Q: The starting design is a 64-residue minibinder against an MxaD family protein from Mycobacteriales.

Target: MARYIEETVFEAPRNVVYQLFADREGYSEFLPFTVKLVRPGATERQGVGAVHRIGVGPVGVKEEIIELVDGERIQYRVVGGLPVRSHIGTITLTDHPRGTAVHYSMESTPLIPVPDAVMVWVLRQSMSSLVVGAGREAARRGAAGRT

Starting design: MTAEEVLEELKKLIRRAKSSKDREKLIQLYLYVHFLMVFSNRGSPYYTKEDFEEFAKILRKFSD

Folding the sequences together gives this model.
């Protein structure tokens, strides 16, 4: 099992940050990859049970939303496109004087023997690309809301 | 660990794979690493259409 955790502060209100992460189809507007809804959620279109494909061309992963707590937490698992026995991502949001504290964790168990350092690199790169782009977009939306 | 070191480790594992199923999983991970390297450039990763088509050819070779 490989684990990676990042803690950072986004400069936007918690509800703005939550909606940014919860509306995964919107990622294509500020990140250089495509997100498509493959299966709608049980109750809400992008809610629990929703499956998104995130990728570019023939390369991508399918992720299922497994928990949403409004304004507080988003949890998902990989259900295709990556050779893992399990992969769970958890985003937890709390208020911060400068906006929102974001705690993002990933835990992954590969199906085949792969050095832990390789898997940690994969987790770190996956998280970093999203967090940097999402942080910029959150700040932009936070600033726009103040005008 | 650098992206180049990750790719080299995965290439070694692919060469040593004992079964076609294990090799396919390793190739899938290798290609996913290339996908992640798409974000190596600040602001936007850059793959040409030609690079992407070559990538797809590699995938097809190892899918069956």

How does it sit?

A: Its second helix supplies most contacts, with binder Tyr32 hydrogen-bonding to target Ser126. The first helix meets target Val118 and Trp121, and the third covers target Val56 to Val59. All structures and binding effects here are computed, so they are plausible guesses rather than measurements.

Q: The first trial changes binder Leu26 to Tyr, Ser40 to Ile, Tyr47 to Phe and Phe52 to Ile. Leu26 touches target Ile112, Phe52 covers target Val56 to Pro58, and the others lack steady contacts. Which way would binding move?

A: Upward, by prediction, making this the incumbent, the design that further changes build on. Tyr26 hydrogen-bonds to target Pro113's backbone, Ile40 reaches target Gln125, and Phe47 and Ile52 meet target Val56. The bond and new hydrophobic packing may both help.

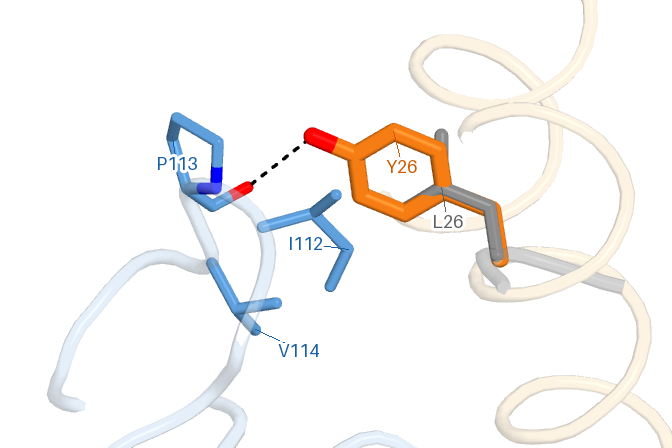
Leu26 (gray, old) to Tyr (orange, new), with target Ile112, Pro113 and Val114 in blue. Dashes in these pictures mark polar contacts in a single prediction; the text counts only contacts that most of the models share.

Q: Does changing Tyr26 to Ser, Val33 to Asn and Phe39 to Leu enhance affinity? Tyr26 holds that bond, Val33 touches target Trp121, and Phe39 meets target Pro32, Phe33 and Ser129.

A: No, predicted affinity is diminished. Ser26 loses the bond and only grazes target Ile112, Leu39 keeps just target Pro32, and polar Asn33 probably suits target Trp121 and Val122 poorly.

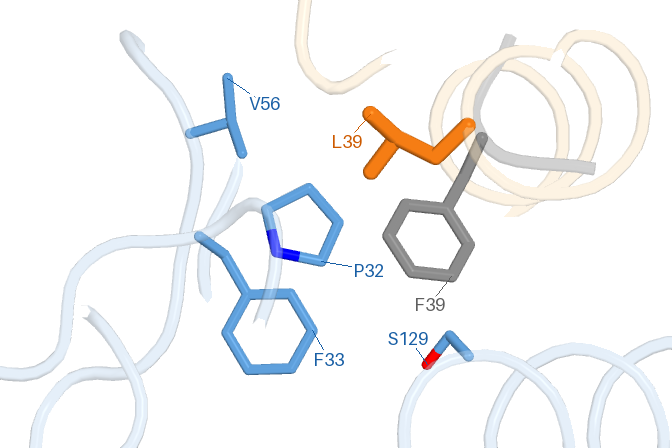
Phe39 to Leu, with target Pro32, Phe33 and Ser129.

Q: Does binding rise after Leu13 to Ile, Lys25 to Tyr, Val33 to Ile and Phe39 to Gln? First-helix Leu13 grazes target Pro113 and Pro115, while Lys25 lies against target Pro83, Leu111 and Ile112.

A: No, it is predicted to fall sharply. No reliable placement emerges, so contacts cannot explain why.

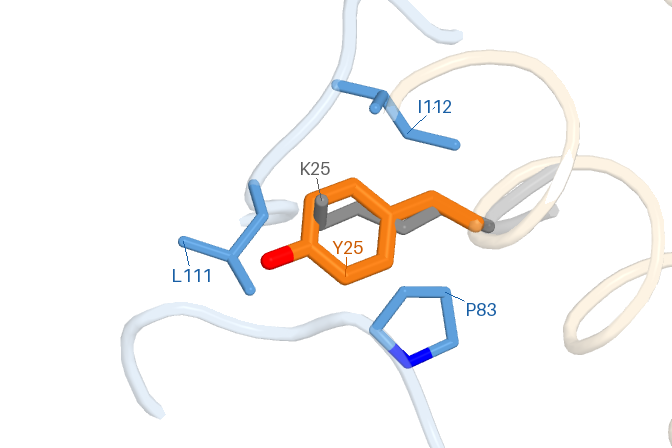
Lys25 to Tyr, with target Pro83, Leu111 and Ile112.

Q: How is binding affected by Tyr26 to Trp, Leu36 to Gln and Pro45 to Asp? Leu36 touches target Trp121, Val122 and Gln125; loop residue Pro45 touches target Pro32.

A: Hardly at all in the prediction, so the incumbent stays. Trp26 loses the backbone bond but spans target Ile112 to Pro115, Gln36 hydrogen-bonds to target Gln125, and Asp45 loosens from target Pro32. Gains and losses may cancel.

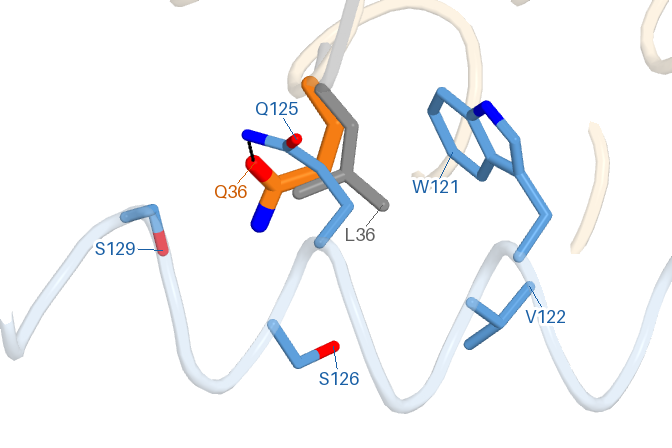
Leu36 to Gln, with target Trp121, Val122 and Gln125.

Q: Where would Phe35 to Met and Ser44 to Gly move binding? Second-helix Phe35 touches target Val56 and Val59; loop residue Ser44 has no steady partner.

A: Upward, as modelled, and both carry forward. Met35 keeps target Val59, Gly44 stays free, and binder Tyr32 and Phe47 gain target Val61 and Phe33 respectively. Flexible methionine may let its neighbours settle closer.

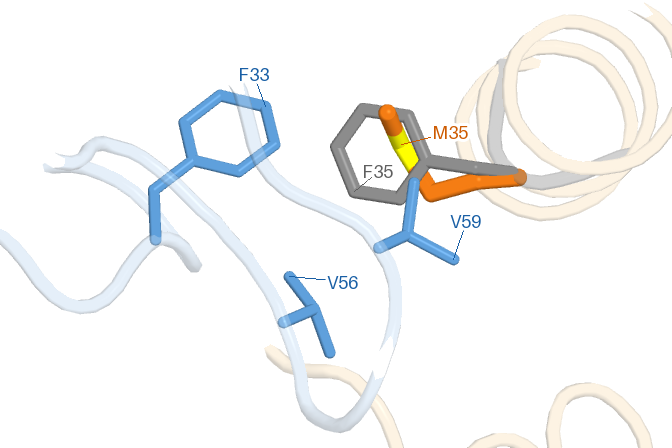
Phe35 to Met, with target Phe33, Val56 and Val59.

Q: Is affinity enhanced by Phe39 to Arg, Phe47 to Trp, Ile52 to Phe and Phe55 to Trp? The first two share target Pro32 and Phe33; the last three share target Val56.

A: No, computed affinity is diminished. Arg39 keeps only target Pro32, Trp47 keeps only target Val56, and Trp55 loses that valine, though Phe52 adds target Gly57. The larger rings may crowd one another.

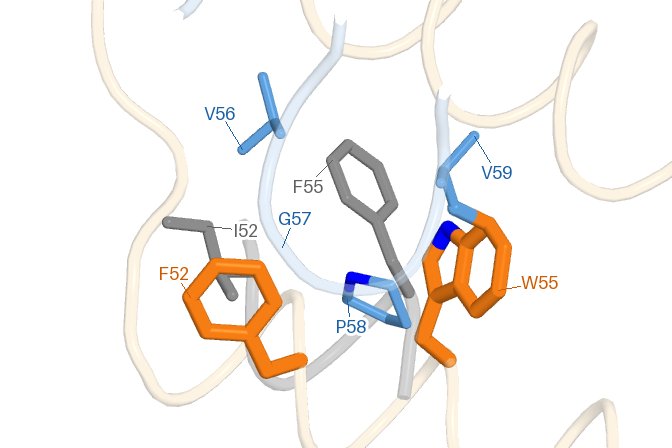
Phe55 to Trp and Ile52 to Phe, with target Val56 to Val59.

Q: Does binding rise with Leu31 to Ile and Phe47 to Ala? Binder Leu31 touches target Val59, and loop residue Phe47 bridges target Pro32, Phe33 and Val56.

A: No, it is expected to fall. Ile31 keeps its contact, but Ala47 merely brushes target Pro32, probably being too short to bridge that hydrophobic patch.

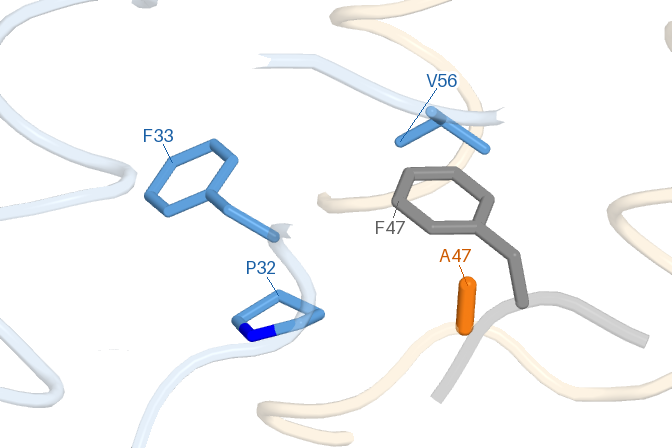
Phe47 to Ala, with target Pro32, Phe33 and Val56.

Q: How do Glu9 to Ser and Phe47 to Trp affect binding? First-helix Glu9 rests on target Val118, and Phe47 forms that bridge.

A: Negatively, by prediction. Ser9 scarcely reaches target Val118, and Trp47 loses target Phe33. Tryptophan may fit less well, though either change could be responsible.

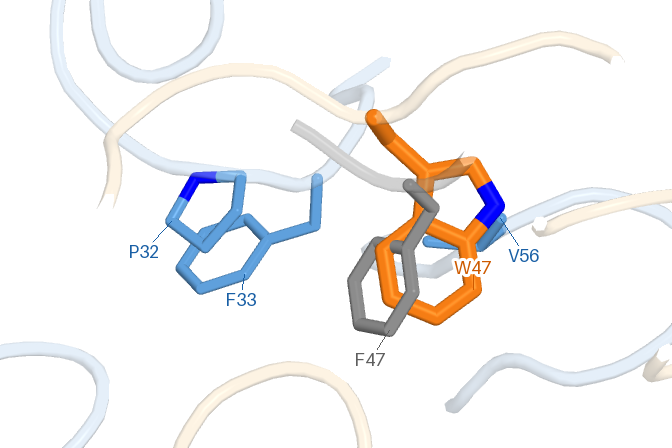
Phe47 to Trp, with target Pro32, Phe33 and Val56.

Q: In what direction would Tyr32 to Asp, Ile40 to Arg and Phe55 to Leu move binding? Besides its hydrogen bond, Tyr32 touches target Val59, Val61, Leu82 and Val122. Ile40 meets target Trp121 and Gln125; Phe55 meets target Val56, Pro58 and Val59.

A: Downward, as modelled. Asp32 loses the bond and most packing, Arg40 loses target Trp121, and Leu55 loses target Val56. A short, charged aspartate probably suits those hydrophobic surroundings poorly.

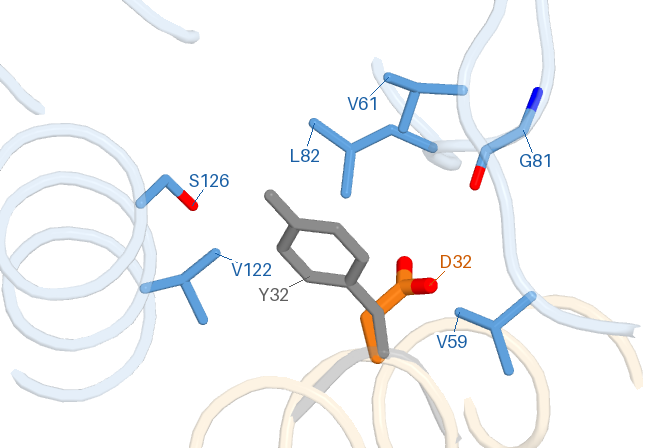
Tyr32 to Asp, with target Val59, Val61, Leu82, Val122 and Ser126.

Q: Do Thr2 to Phe, Lys25 to Ile, Gln28 to His and Leu36 to Tyr enhance affinity? Thr2 grazes target Trp121, which Leu36 contacts. Lys25 reaches target Leu111, and Gln28 hydrogen-bonds to target Gly81's backbone.

A: No, predicted affinity is greatly diminished. Ile25 loses target Leu111, His28 loses the bond, and Phe2 gains nothing. Tyr36 adds target Phe33 and Ser126, but its bulk may shift the helix.

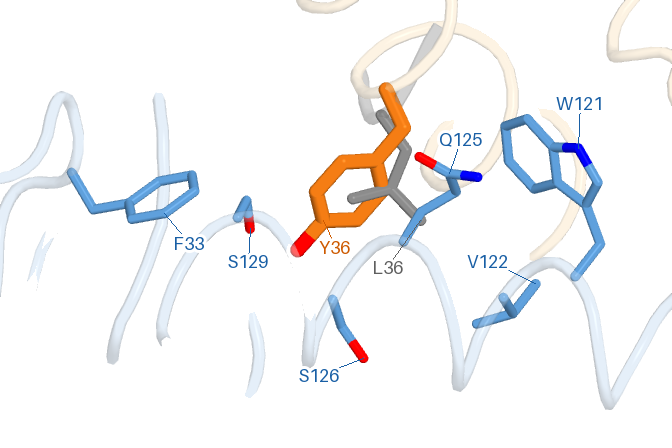
Leu36 to Tyr, with target Phe33, Trp121, Gln125 and Ser126.

Q: Does binding rise after Tyr26 to Glu, Met35 to Gln, Leu36 to Ile and Phe55 to Met? Tyr26 touches target Ile112 and Pro113, Leu36 touches target Trp121 and Gln125, and the others share target Val59.

A: No, computed binding falls steeply, with no dependable pose to interpret. Putting polar groups against hydrophobic patches is one possible cause.

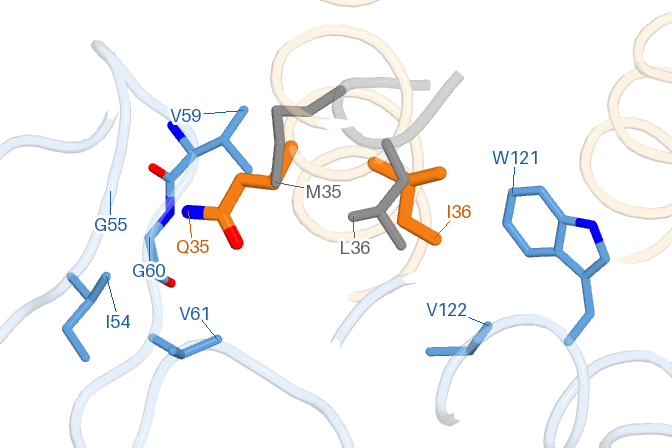
Met35 to Gln and Leu36 to Ile, overlaid on the incumbent's pose, with target Val59, Val61, Trp121 and Val122.

Q: How is binding affected by Ala3 to Trp, Met35 to Arg, Leu36 to Tyr and Ile40 to Met? Met35 touches target Val59, and the others share target Trp121.

A: Very negatively, in the prediction. Trp3 keeps target Trp121, but Tyr36 and Met40 leave it, and Arg35 brings charge against target Phe33, Val56 and Val59. Both effects plausibly hurt.

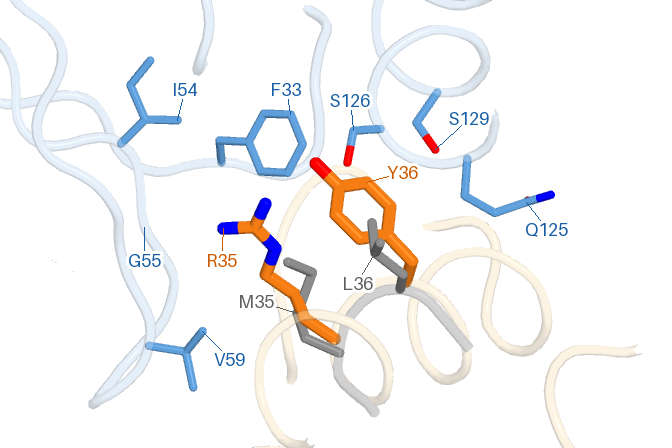
Leu36 to Tyr and Met35 to Arg, with target Phe33, Val59, Ser126 and Ser129.

Q: Which way would Lys25 to Arg, Gln28 to Glu and Phe39 to Asn move binding? Lys25 and Gln28 share target Pro83, while Phe39 covers target Pro32, Phe33 and Ser129.

A: Upward, by prediction, giving a new incumbent. Arg25 keeps lysine's contacts, Glu28 keeps its packing without the bond to target Gly81, and Asn39 only skims the old partners. These contacts do not explain the gain.

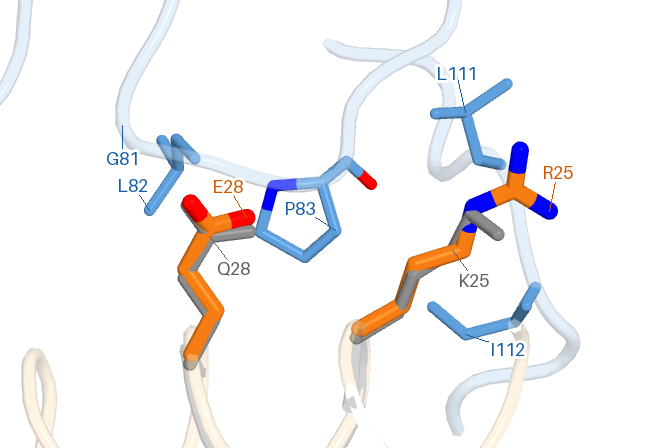
Gln28 to Glu and Lys25 to Arg, with target Gly81, Pro83, Leu111 and Ile112.

Q: Is affinity enhanced by Arg25 to Ile and Leu36 to Thr? Arg25 touches target Pro83, Leu111 and Ile112; Leu36 still meets target Trp121 and Gln125.

A: No, modelled affinity is much diminished. Thr36 keeps both partners, but Ile25 loses target Leu111, and binder Tyr26 and Glu28 shed contacts. Both replacements branch near the backbone, which may disturb the helix's fit.

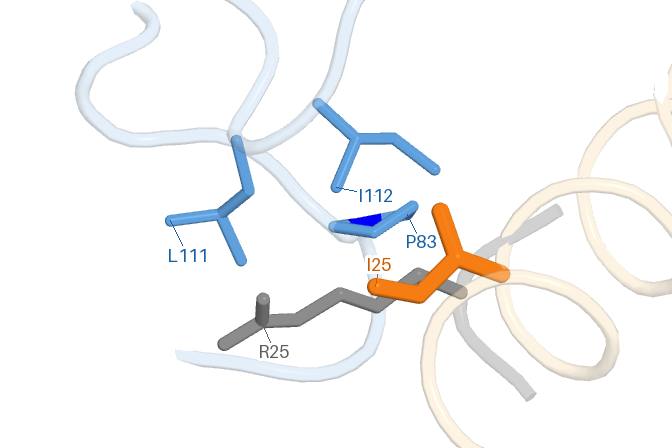
Arg25 to Ile, with target Pro83, Leu111 and Ile112.

Q: Does binding rise with Met35 to Glu, Asn39 to Phe and Tyr46 to Lys? Met35 touches target Phe33 and Val59; Tyr46 rests on target Pro32, which Asn39 skims.

A: No, it is predicted to fall sharply. Lys46 loses contact, Phe39 meets target Val56, and binder Leu36 and Ile40 leave target Trp121. Glu35's charge is probably costly against target Val56, Pro58 and Val59.

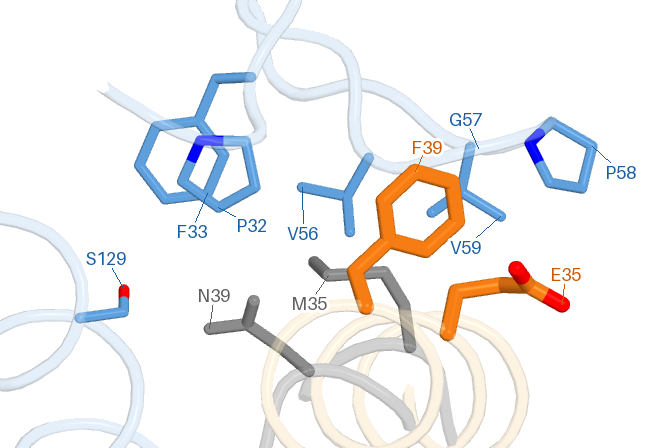
Met35 to Glu and Asn39 to Phe, with target Phe33, Val56, Pro58 and Val59.

Q: How do Phe47 to Met and Ala56 to Leu affect binding? Phe47 still bridges its patch, and third-helix Ala56 grazes target Pro58.

A: Very negatively, as computed. Met47 keeps only target Val56, and Leu56 has no steady partner. Losing the aromatic bridge is a likely contributor.

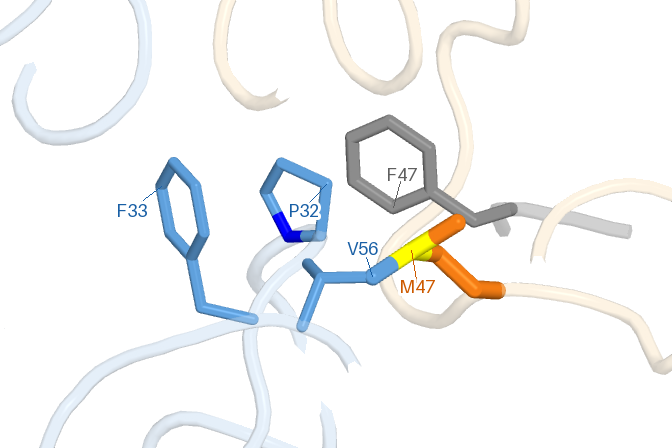
Phe47 to Met, with target Pro32, Phe33 and Val56.

Q: Which design is best overall?

A: The incumbent carrying Arg25, Tyr26, Glu28, Met35, Asn39, Ile40, Gly44, Phe47 and Ile52. It is predicted to bind far better than the start, with a confidently modelled interface.

Final design: MTAEEVLEELKKLIRRAKSSKDRERYIELYLYVHMLMVNINRGGPYFTKEDIEEFAKILRKFSD

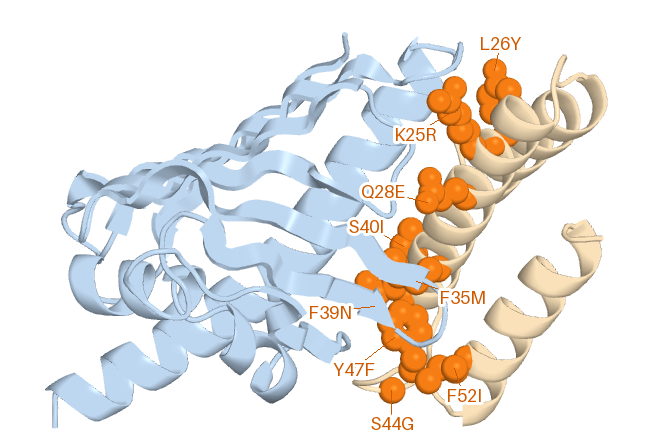
The final complex, with target pale blue, binder pale orange and changed side chains as orange spheres.

Q: What does this target want from a binder?

A: No change appears alone, so individual preferences are inferences. The predictions favor a largely hydrophobic second-helix face: Tyr32 among target valines and Leu82, Met35 on target Val59, and Leu36 and Ile40 on target Trp121. Near target Ile112, they favor a long, positive side chain at binder position 25 and a large aromatic at 26. Binder Phe47 bridges target Pro32, Phe33 and Val56, supported by binder Ile52 and Phe55, while position 39 needs no ring.

On the binder, they disfavor charge at 32 or 35, isoleucine at 25, tyrosine or branching near the backbone at 36, and alanine, methionine or tryptophan at 47.